The target is an ACT domain-containing protein from an unclassified member of candidate division KSB1. Its binding site combines a helical surface with neighbouring strands and both ends of the chain.

Target sequence: MEKVQELFVILEDKPRALGELMKILSNNDVKILSIGVFVDSAKLIVNEPEETKKLLLSHNYAVEIRDVLKVQIDNSPKELAYITERIGHVGINISHAYGTTNARTNQLTLILDVADVKTALSLFS

The starting binder is a nanobody: QVQLVESGGGLVQAGGSLRLSCAASGITSPPSYMAWYRQDPGKQRALVARIWPNGAAIYDDSVKGRFTISRDNAKNTVHLQMNSLKPEDTAVYYCNAYSSSTDENYWGQGTQVTVSS

Backbone model:
């Protein structure tokens, strides 16, 4: 479990908006480690978050870097329930979650957008 | 090079106790968590217990109340105290450590636990 930097990119809900963003990232060799796309935004974990922010600002995107929580565990409802219940018991809201599973290893990687990343981490540090 | 070495397995009668230990060497920063898994023939490894650096832990329901996981963060060592052992606890037990900085899972070679009736 780790604090990581997320790019929060304002993205209009219209055709080609995501494709245009991805083309800029691809043309500049940005490695996307995780991605979540929502109605009005794209949320990205990338290899070089500060440089990618500068790049996207230069292309007139509204972008911010945010701290989020990265969780790597077994793909198990019990483990996920334990972690999320422990965070919730101290009054920390989880506003968004996105991630992926690895079917070969049965591992789950989640990005959790929590109100207080530092306190949430301390529950497991 | 990261190495995990398990110890403390063996043959024990039902109702007995064992203490498994695992030392991680070659790690430059403390693992985000350490764990014990078991493997039965022909099955995937299954989580027995996981522990985070602050001592928060989760257990499989079949071992809750009988097994205790603990860790020494300074030595990168994890232990599993196995009490009230049952024949169904017979398996190969594997040590696991996860490093979030490298996004790597490390595994030991396994130690056999055999519980006779």
């Amino acid at each position: 479990m780790e604090k990581v930097q997320e790019l929060f990119v304002i993205l209009e809900d219209k055709p080609r908006a995501l494709g245009e963003l991805m083309k800029i990232l691809s043309n500049n060799d940005v490695k996307i480690l995780s991605i979540g796309v929502f109605v009005d935004s794209a949320k990205l974990i990338v290899n070089e978050p500060e440089e990618t922010k500068k790049l996207l600002l230069s292309h007139n995107y509204a972008v911010e870097i945010r701290d989020v929580l990265k969780v790597q565990i077994d793909n198990s409802p019990k483990e996920l329930a334990y972690i999320t219940e422990r965070i919730g018991h101290v009054g920390i809201n989880i506003s968004h979650a996105y991630g992926t599973t690895n079917a070969r290893t049965n591992q789950l990687t989640l990005i959790l957008d929590v109100a207080d990343v530092k306190t949430a981490l301390s529950l497991f540090s | 090079q990261v190495q995990l070495v398990e110890s403390g397995g063996g043959l024990v009668q039902a109702g007995g106790s064992l203490r498994l230990s695992c030392a991680a060497s070659g790690i430059t920063s403390p693992p985000s968590y350490m764990a014990w898994y078991r493997q039965d023939p022909g099955k995937q490894r299954a989580l027995v217990a996981r522990i985070w650096p602050n001592g928060a832990a989760i257990y499989d329901d079949s071992v809750k109340g009988r097994f205790t996981i603990s860790r020494d963060n300074a030595k990168n060592t994890v232990h599993l105290q196995m009490n009230s052992l049952k024949p169904e606890d017979t398996a190969v037990y594997y040590c696991n450590a996860y490093s979030s900085s490298t996004d790597e899972n490390y595994w030991g070679q396994g130690t056999q636990v055999t519980v006779s009736s």

Everything said here about binding comes from computed structures and outcomes, not measurements. Numbering runs sequentially along each chain, and residues belong to the binder unless labelled as the target's. Each design is made from the template, meaning the best design so far.

## Design 1

Tyr98 and Ser100 in CDR3 rest against target Gln72 and Glu2, respectively. Does Tyr98→Phe + Ser100→Arg help, hurt or make no difference?

Prediction: It hurts badly, and no reliable binding pose emerges. Losing the tyrosine hydroxyl or adding a bulky arginine could be responsible, but the two cannot be separated.

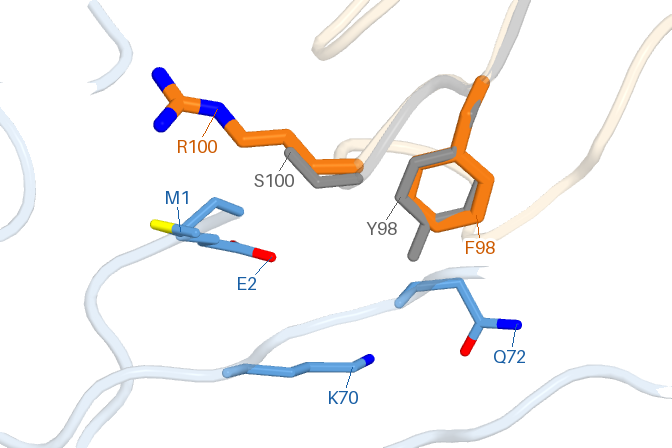
Tyr98→Phe + Ser100→Arg is overlaid on the template's pose near target Glu2 and Gln72, with old side chains gray, new ones orange and target residues blue. In every panel, a dashed line is a polar contact in that particular model; the text counts only contacts that most of the models share.

## Design 2

Tyr98 lies against target Gln72, while Ser101 only grazes target Glu2. Is Tyr98→Arg + Ser101→Ala likely to harm binding?

Prediction: Yes, it is likely harmful. The binder cannot be placed with confidence. One possibility is that a flexible, positive arginine is a poor substitute for a ring near target Lys70.

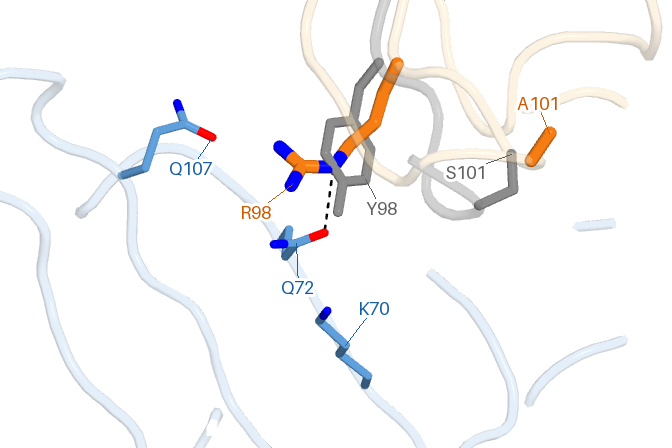
Tyr98→Arg + Ser101→Ala is shown with target Lys70, Gln72 and Gln107.

## Design 3

In CDR3, Ser100 contacts target Glu2, and Asn105 scarcely reaches target Gln107. Would Ser100→Gly + Asn105→Ile count as affinity-maturing?

Prediction: Yes, modelled affinity improves, and this becomes the template. Ile105 packs against target Gln107. Gly100 hardly touches target Glu2, which gains a hydrogen bond from Ser32 in CDR1. Isoleucine may supply better packing while glycine makes room, though neither is tested alone.

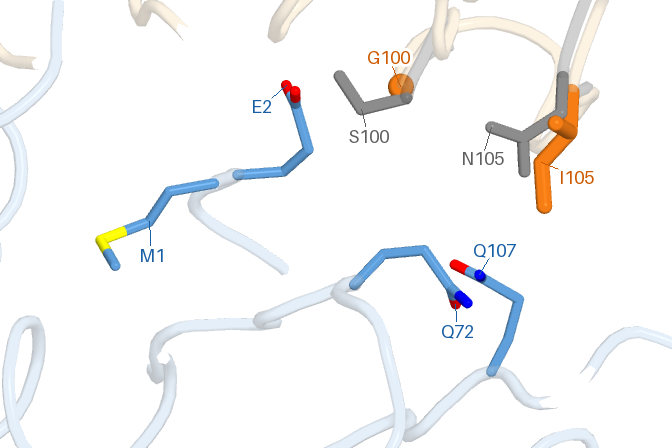
Ser100→Gly + Asn105→Ile is shown with target Glu2, Gln72 and Gln107.

## Design 4

The backbone of Tyr59 in CDR2 hydrogen-bonds to target Lys78, and Tyr98 contacts target Gln72. Could Tyr59→Asn + Tyr98→Phe give a tighter hold?

Prediction: No, a much looser hold is expected, with no dependable pose. Both designs containing Phe98 fare very poorly, suggesting that the hydroxyl matters, but each carries a second mutation.

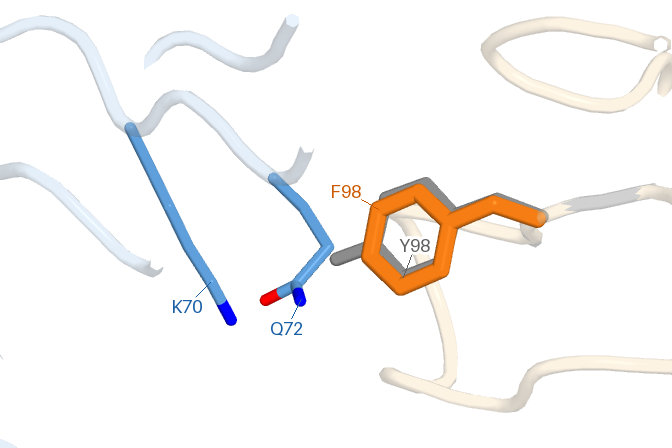
Tyr98→Phe is overlaid on the template's pose beside target Lys70 and Gln72.

## Design 5

Trp52 in CDR2 sits against a hydrophobic patch formed by target Tyr82, Ile83 and Phe124. Does Trp52→Tyr tend to improve or spoil binding?

Prediction: It tends to spoil it. Within that patch, Tyr52 keeps only target Phe124. Elsewhere, Asp60 gains a salt bridge to target Lys78, but Arg50 loses one to target Asp74 and Ile58 loses some packing. The smaller ring probably cannot span the surface that tryptophan covers.

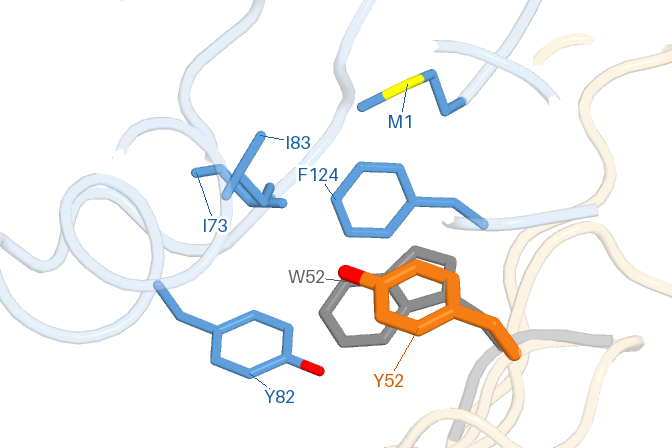
Trp52→Tyr is shown with target Tyr82, Ile83 and Phe124.

## Design 6

Tyr33 in CDR1 only brushes target Gln72, Ile73 and Gln107 in the template. Ile58 in CDR2 lies across target Lys78, Glu79 and Tyr82. Can Tyr33→Asn + Ile58→Val out-bind the template?

Prediction: Yes, by a wide computed margin, and both mutations are carried forward. Asn33 hydrogen-bonds to the backbone of target Gln72, while Val58 keeps isoleucine's partners. Ser32 and Asn54 gain bonds to the backbone of target Met1 and Phe124, although Arg50 loses its bridge to target Asp74 and Tyr59 its bond to target Lys78. The compact amide may fit the strand better, but the gain belongs to the pair.

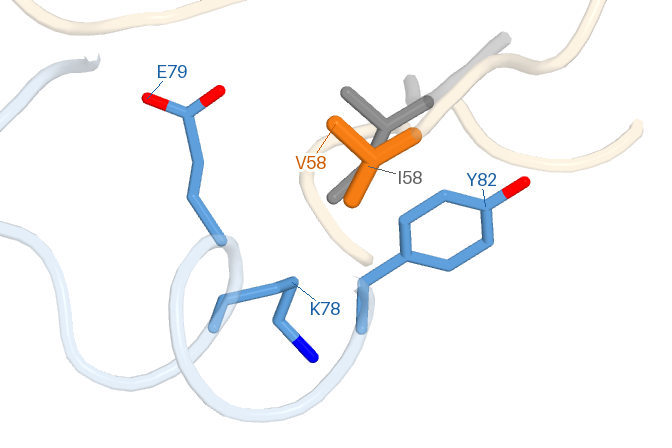
Ile58→Val is shown with target Lys78, Glu79 and Tyr82.

## Design 7

Gly100 skims target Glu2, and Asp103 forms a salt bridge with target Lys70. How does Gly100→Ser + Asp103→Glu rate: helpful, harmful or neutral?

Prediction: It is very harmful. Glu103 keeps the bridge and Ser100 adds little contact, while the Ser32 bond to target Glu2 and the Ile105 contact with target Gln72 disappear. Either larger side chain might shift the loop.

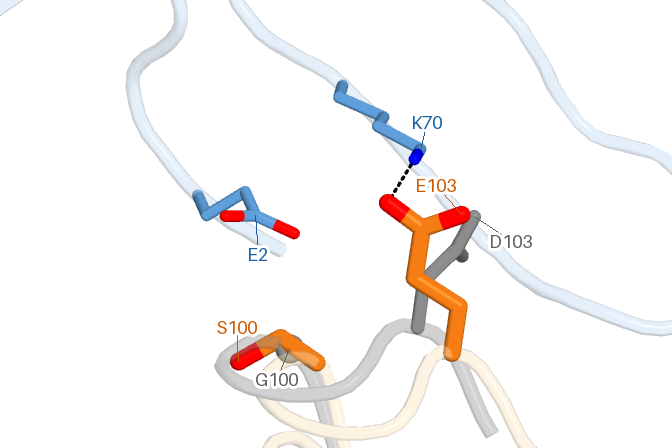
Gly100→Ser + Asp103→Glu is shown with target Glu2 and Lys70.

## Design 8

Tyr98 and Asp103 meet one target strand, at its Gln72 and Lys70. Is Tyr98→Leu + Asp103→His likely to damage binding?

Prediction: Yes, severely. No trustworthy pose is found. Removing both an aromatic ring and a negative charge plausibly weakens the attachment of CDR3 to this strand.

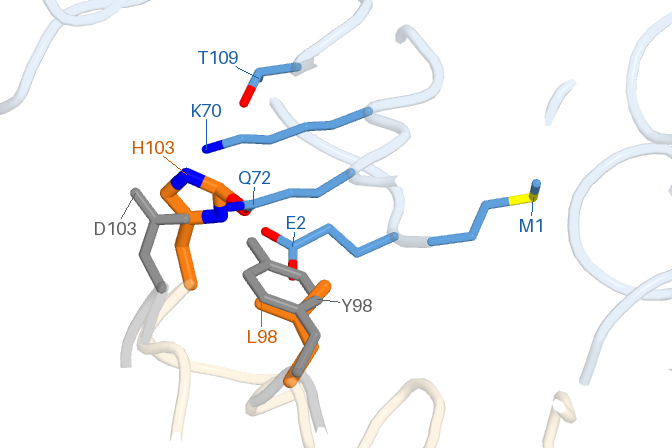
Tyr98→Leu + Asp103→His is shown with target Glu2, Lys70 and Gln72.

## Design 9

Ala56 in CDR2 lightly touches target Tyr82, Arg86, Leu123 and Phe124, while Ile105 contacts target Gln72 and Gln107. Would Ala56→Pro + Ile105→Tyr mature affinity?

Prediction: No, modelled affinity erodes sharply. Yet Pro56 packs against target Tyr82, Arg86 and Phe124, and Tyr105 adds hydrogen bonds to the backbone of target Gln72 and Ile73. Ser32, Asn54 and Ala57 each lose a hydrogen bond. Rigid proline may distort CDR2, but the contacts do not clearly explain so large a drop.

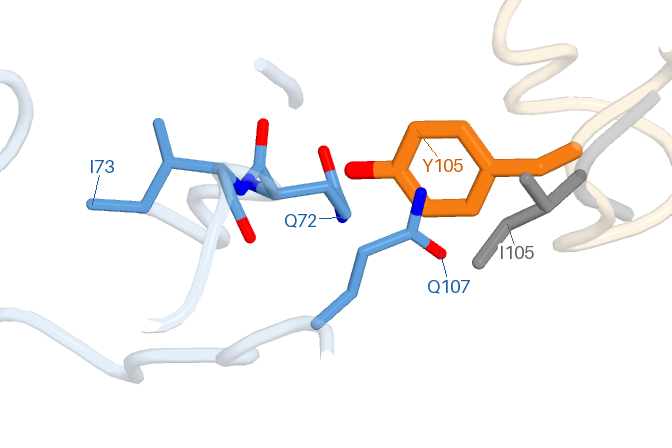
Ile105→Tyr is shown with target Gln72, Ile73 and Gln107.

## Design 10

Val58 rests on the helix bearing target Lys78, Glu79 and Tyr82. Could Val58→Phe tighten the binder's hold?

Prediction: Yes, a tighter hold is expected, and Phe58 joins the template. It keeps the same partners, while framework Leu47 gains contact with target Asp74 and Asn54 bonds to the backbone of target Ser122. The broad ring probably covers the target's tyrosine and neighbouring side-chain carbons more fully.

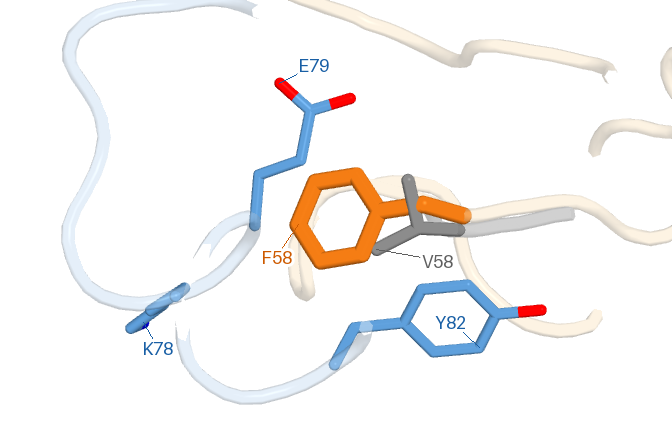
Val58→Phe is shown with target Lys78, Glu79 and Tyr82.

## Design 11

Asn33 bonds to the backbone of target Gln72, and Asp103 pairs with target Lys70. Would Asn33→Tyr + Asp103→Phe improve binding or spoil it?

Prediction: It is expected to spoil it. Tyr33 preserves the backbone bond, but Phe103 merely leans on the lysine, and framework residues Tyr37 and Leu47 lose contacts. The missing charge pair is a plausible cause, though the bulkier Tyr33 may contribute.

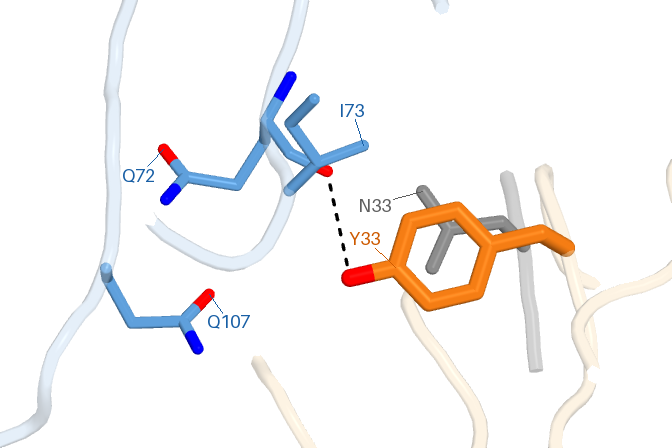
Asn33→Tyr is shown with target Gln72, Ile73 and Gln107.

## Design 12

Arg50 in CDR2 contacts target Ile73 and forms a salt bridge with target Glu79. Ala56 sits loosely by target Tyr82 and its neighbours. Can Arg50→Tyr + Ala56→Pro bind better than the template?

Prediction: No, it falls far short, and its placement is uncertain. Tyrosine cannot replace arginine's charge, and proline may strain the loop, so either could be at fault.

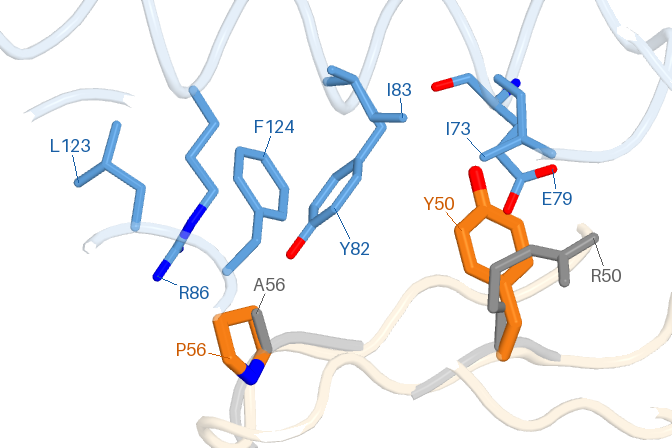
Arg50→Tyr + Ala56→Pro is overlaid on the template's pose near target Ile73, Glu79, Tyr82 and Arg86.

## Design 13

The Ala57 backbone hydrogen-bonds to target Tyr82, and Phe58 covers target Lys78, Glu79 and Tyr82. Does Ala57→Leu + Phe58→Trp help, hurt or leave binding unchanged?

Prediction: It hurts greatly. Both positions keep their contacts, and only the packing of Arg50 against target Ile73 is lost. Crowding is possible, but the contacts leave the size of the decline unexplained.

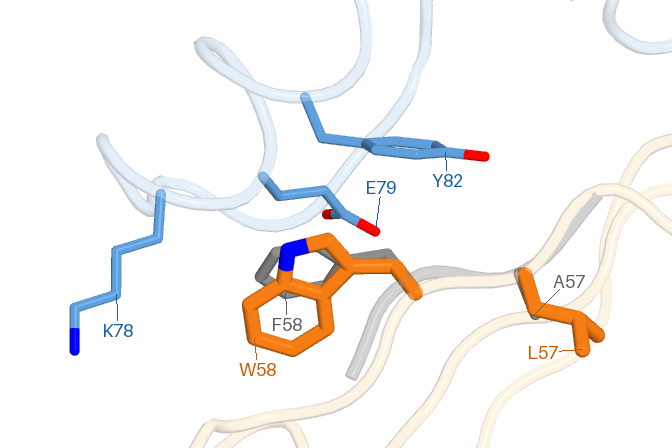
Ala57→Leu + Phe58→Trp is shown with target Lys78, Glu79 and Tyr82.

## Design 14

The Phe58 ring spans target Lys78, Glu79 and Tyr82. Is Phe58→Leu likely to be harmful?

Prediction: Yes, it likely weakens binding. Leu58 no longer packs against target Lys78. Tyr37, Leu47 and Arg50 also lose contacts, although Arg50 regains its bridge to target Asp74. This single mutation suggests that a flat phenyl ring suits the helix better than a smaller, branched side chain.

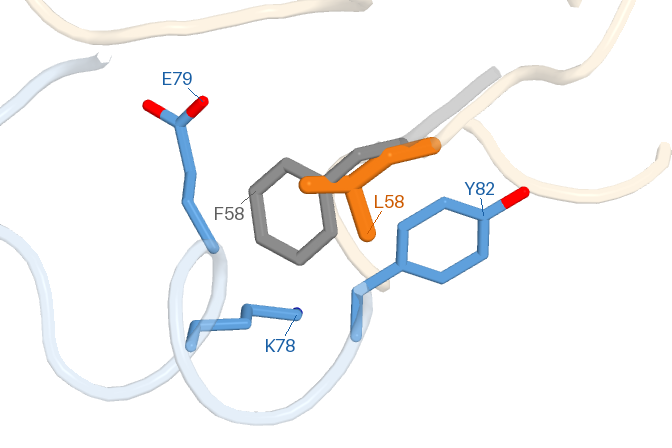
Phe58→Leu is shown with target Lys78, Glu79 and Tyr82.

## Design 15

Phe58 lies on the target helix, while Gly100 makes minimal contact with target Glu2. Is Phe58→Trp + Gly100→Ile an affinity-maturing change?

Prediction: No, computed affinity declines. Trp58 keeps the same helix partners and Ile100 packs against target Glu2, which loses its hydrogen bond from Ser32. Trading a polar partner for a hydrophobic one may disfavor that glutamate, though tryptophan's share is unknown.

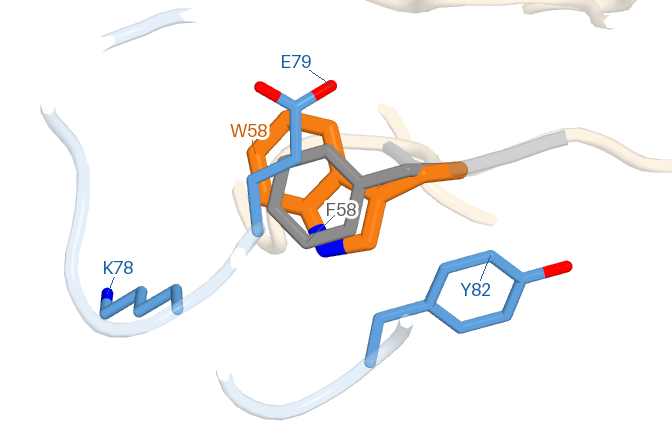
Phe58→Trp is shown with target Lys78, Glu79 and Tyr82.

## Design 16

Phe58 contacts target Lys78, Glu79 and Tyr82, and Ile105 meets target Gln107. Could Phe58→Ile + Ile105→Tyr give a firmer grip?

Prediction: No, the modelled grip is far looser. Ile58 retains the helix contacts, and Tyr105 adds packing against target Gln72 and a bond to the backbone of target Ile73. However, Tyr37, Leu47 and Arg50 each lose a contact, so the local gains may come at the expense of overall fit.

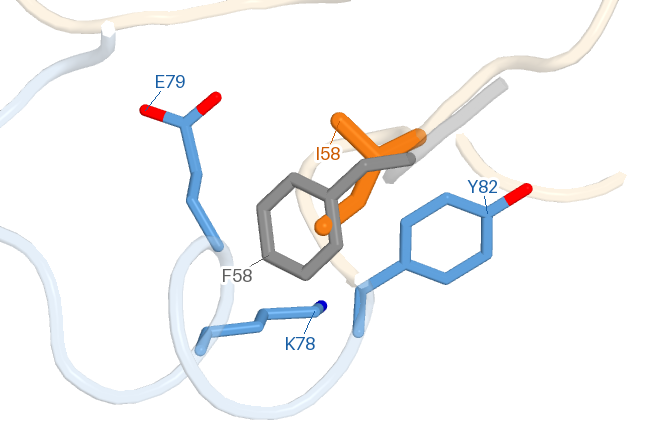
Phe58→Ile is shown with target Lys78, Glu79 and Tyr82.

## Design 17

Ser32 hydrogen-bonds to target Glu2, and Tyr98 rests against target Gln72. Does Ser32→Asp + Tyr98→Asn tend to strengthen or spoil binding?

Prediction: It tends to spoil it. Asp32 instead contacts target Met1 and bonds to its backbone, while Asn98 only grazes target Gln72 and Gln107. Repulsion from target Glu2 and lost ring packing are both plausible causes.

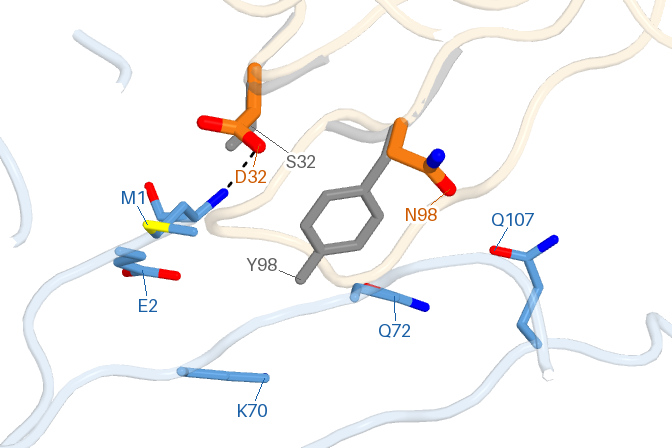
Ser32→Asp + Tyr98→Asn is shown with target Met1, Glu2, Gln72 and Gln107.

## What the predictions favor

Design 10 is the best overall and is predicted to bind far better than the starting nanobody, with a confidently modelled interface. It carries Tyr33→Asn + Ile58→Phe + Ser100→Gly + Asn105→Ile.

Final sequence: QVQLVESGGGLVQAGGSLRLSCAASGITSPPSNMAWYRQDPGKQRALVARIWPNGAAFYDDSVKGRFTISRDNAKNTVHLQMNSLKPEDTAVYYCNAYSGSTDEIYWGQGTQVTVSS

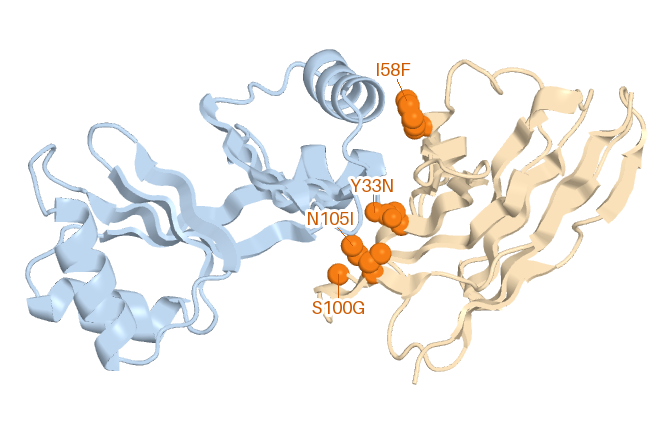
The final complex shows the target in pale blue and the binder in pale orange, with side chains that differ from the start as orange spheres.

On the helical surface, the predictions favor aromatic rings of suitable size: Trp52 across target Tyr82, Ile83 and Phe124, and Phe58 across target Lys78, Glu79 and Tyr82. These preferences have the clearest support because single mutations test them.

Around this core, the favored design pairs Arg50 with target Glu79, Asp61 with target Lys78, and Asp103 with target Lys70. Small polar residues supply hydrogen bonds: Ser32 to target Glu2, Asn33 to the backbone of target Gln72, and Asn54 to the target's C-terminal backbone. Framework Tyr37 and Leu47 meet target Asp74. CDR3 does best with tyrosine at 98, glycine at 100 and isoleucine at 105.

The predictions discourage shrinking Trp52 or Phe58. From paired mutations only, they also argue against replacing Arg50, Tyr98 or Asp103, and against introducing Pro56, Trp58 or Tyr105. Added local contacts are a poor guide unless the rest of the interface stays intact.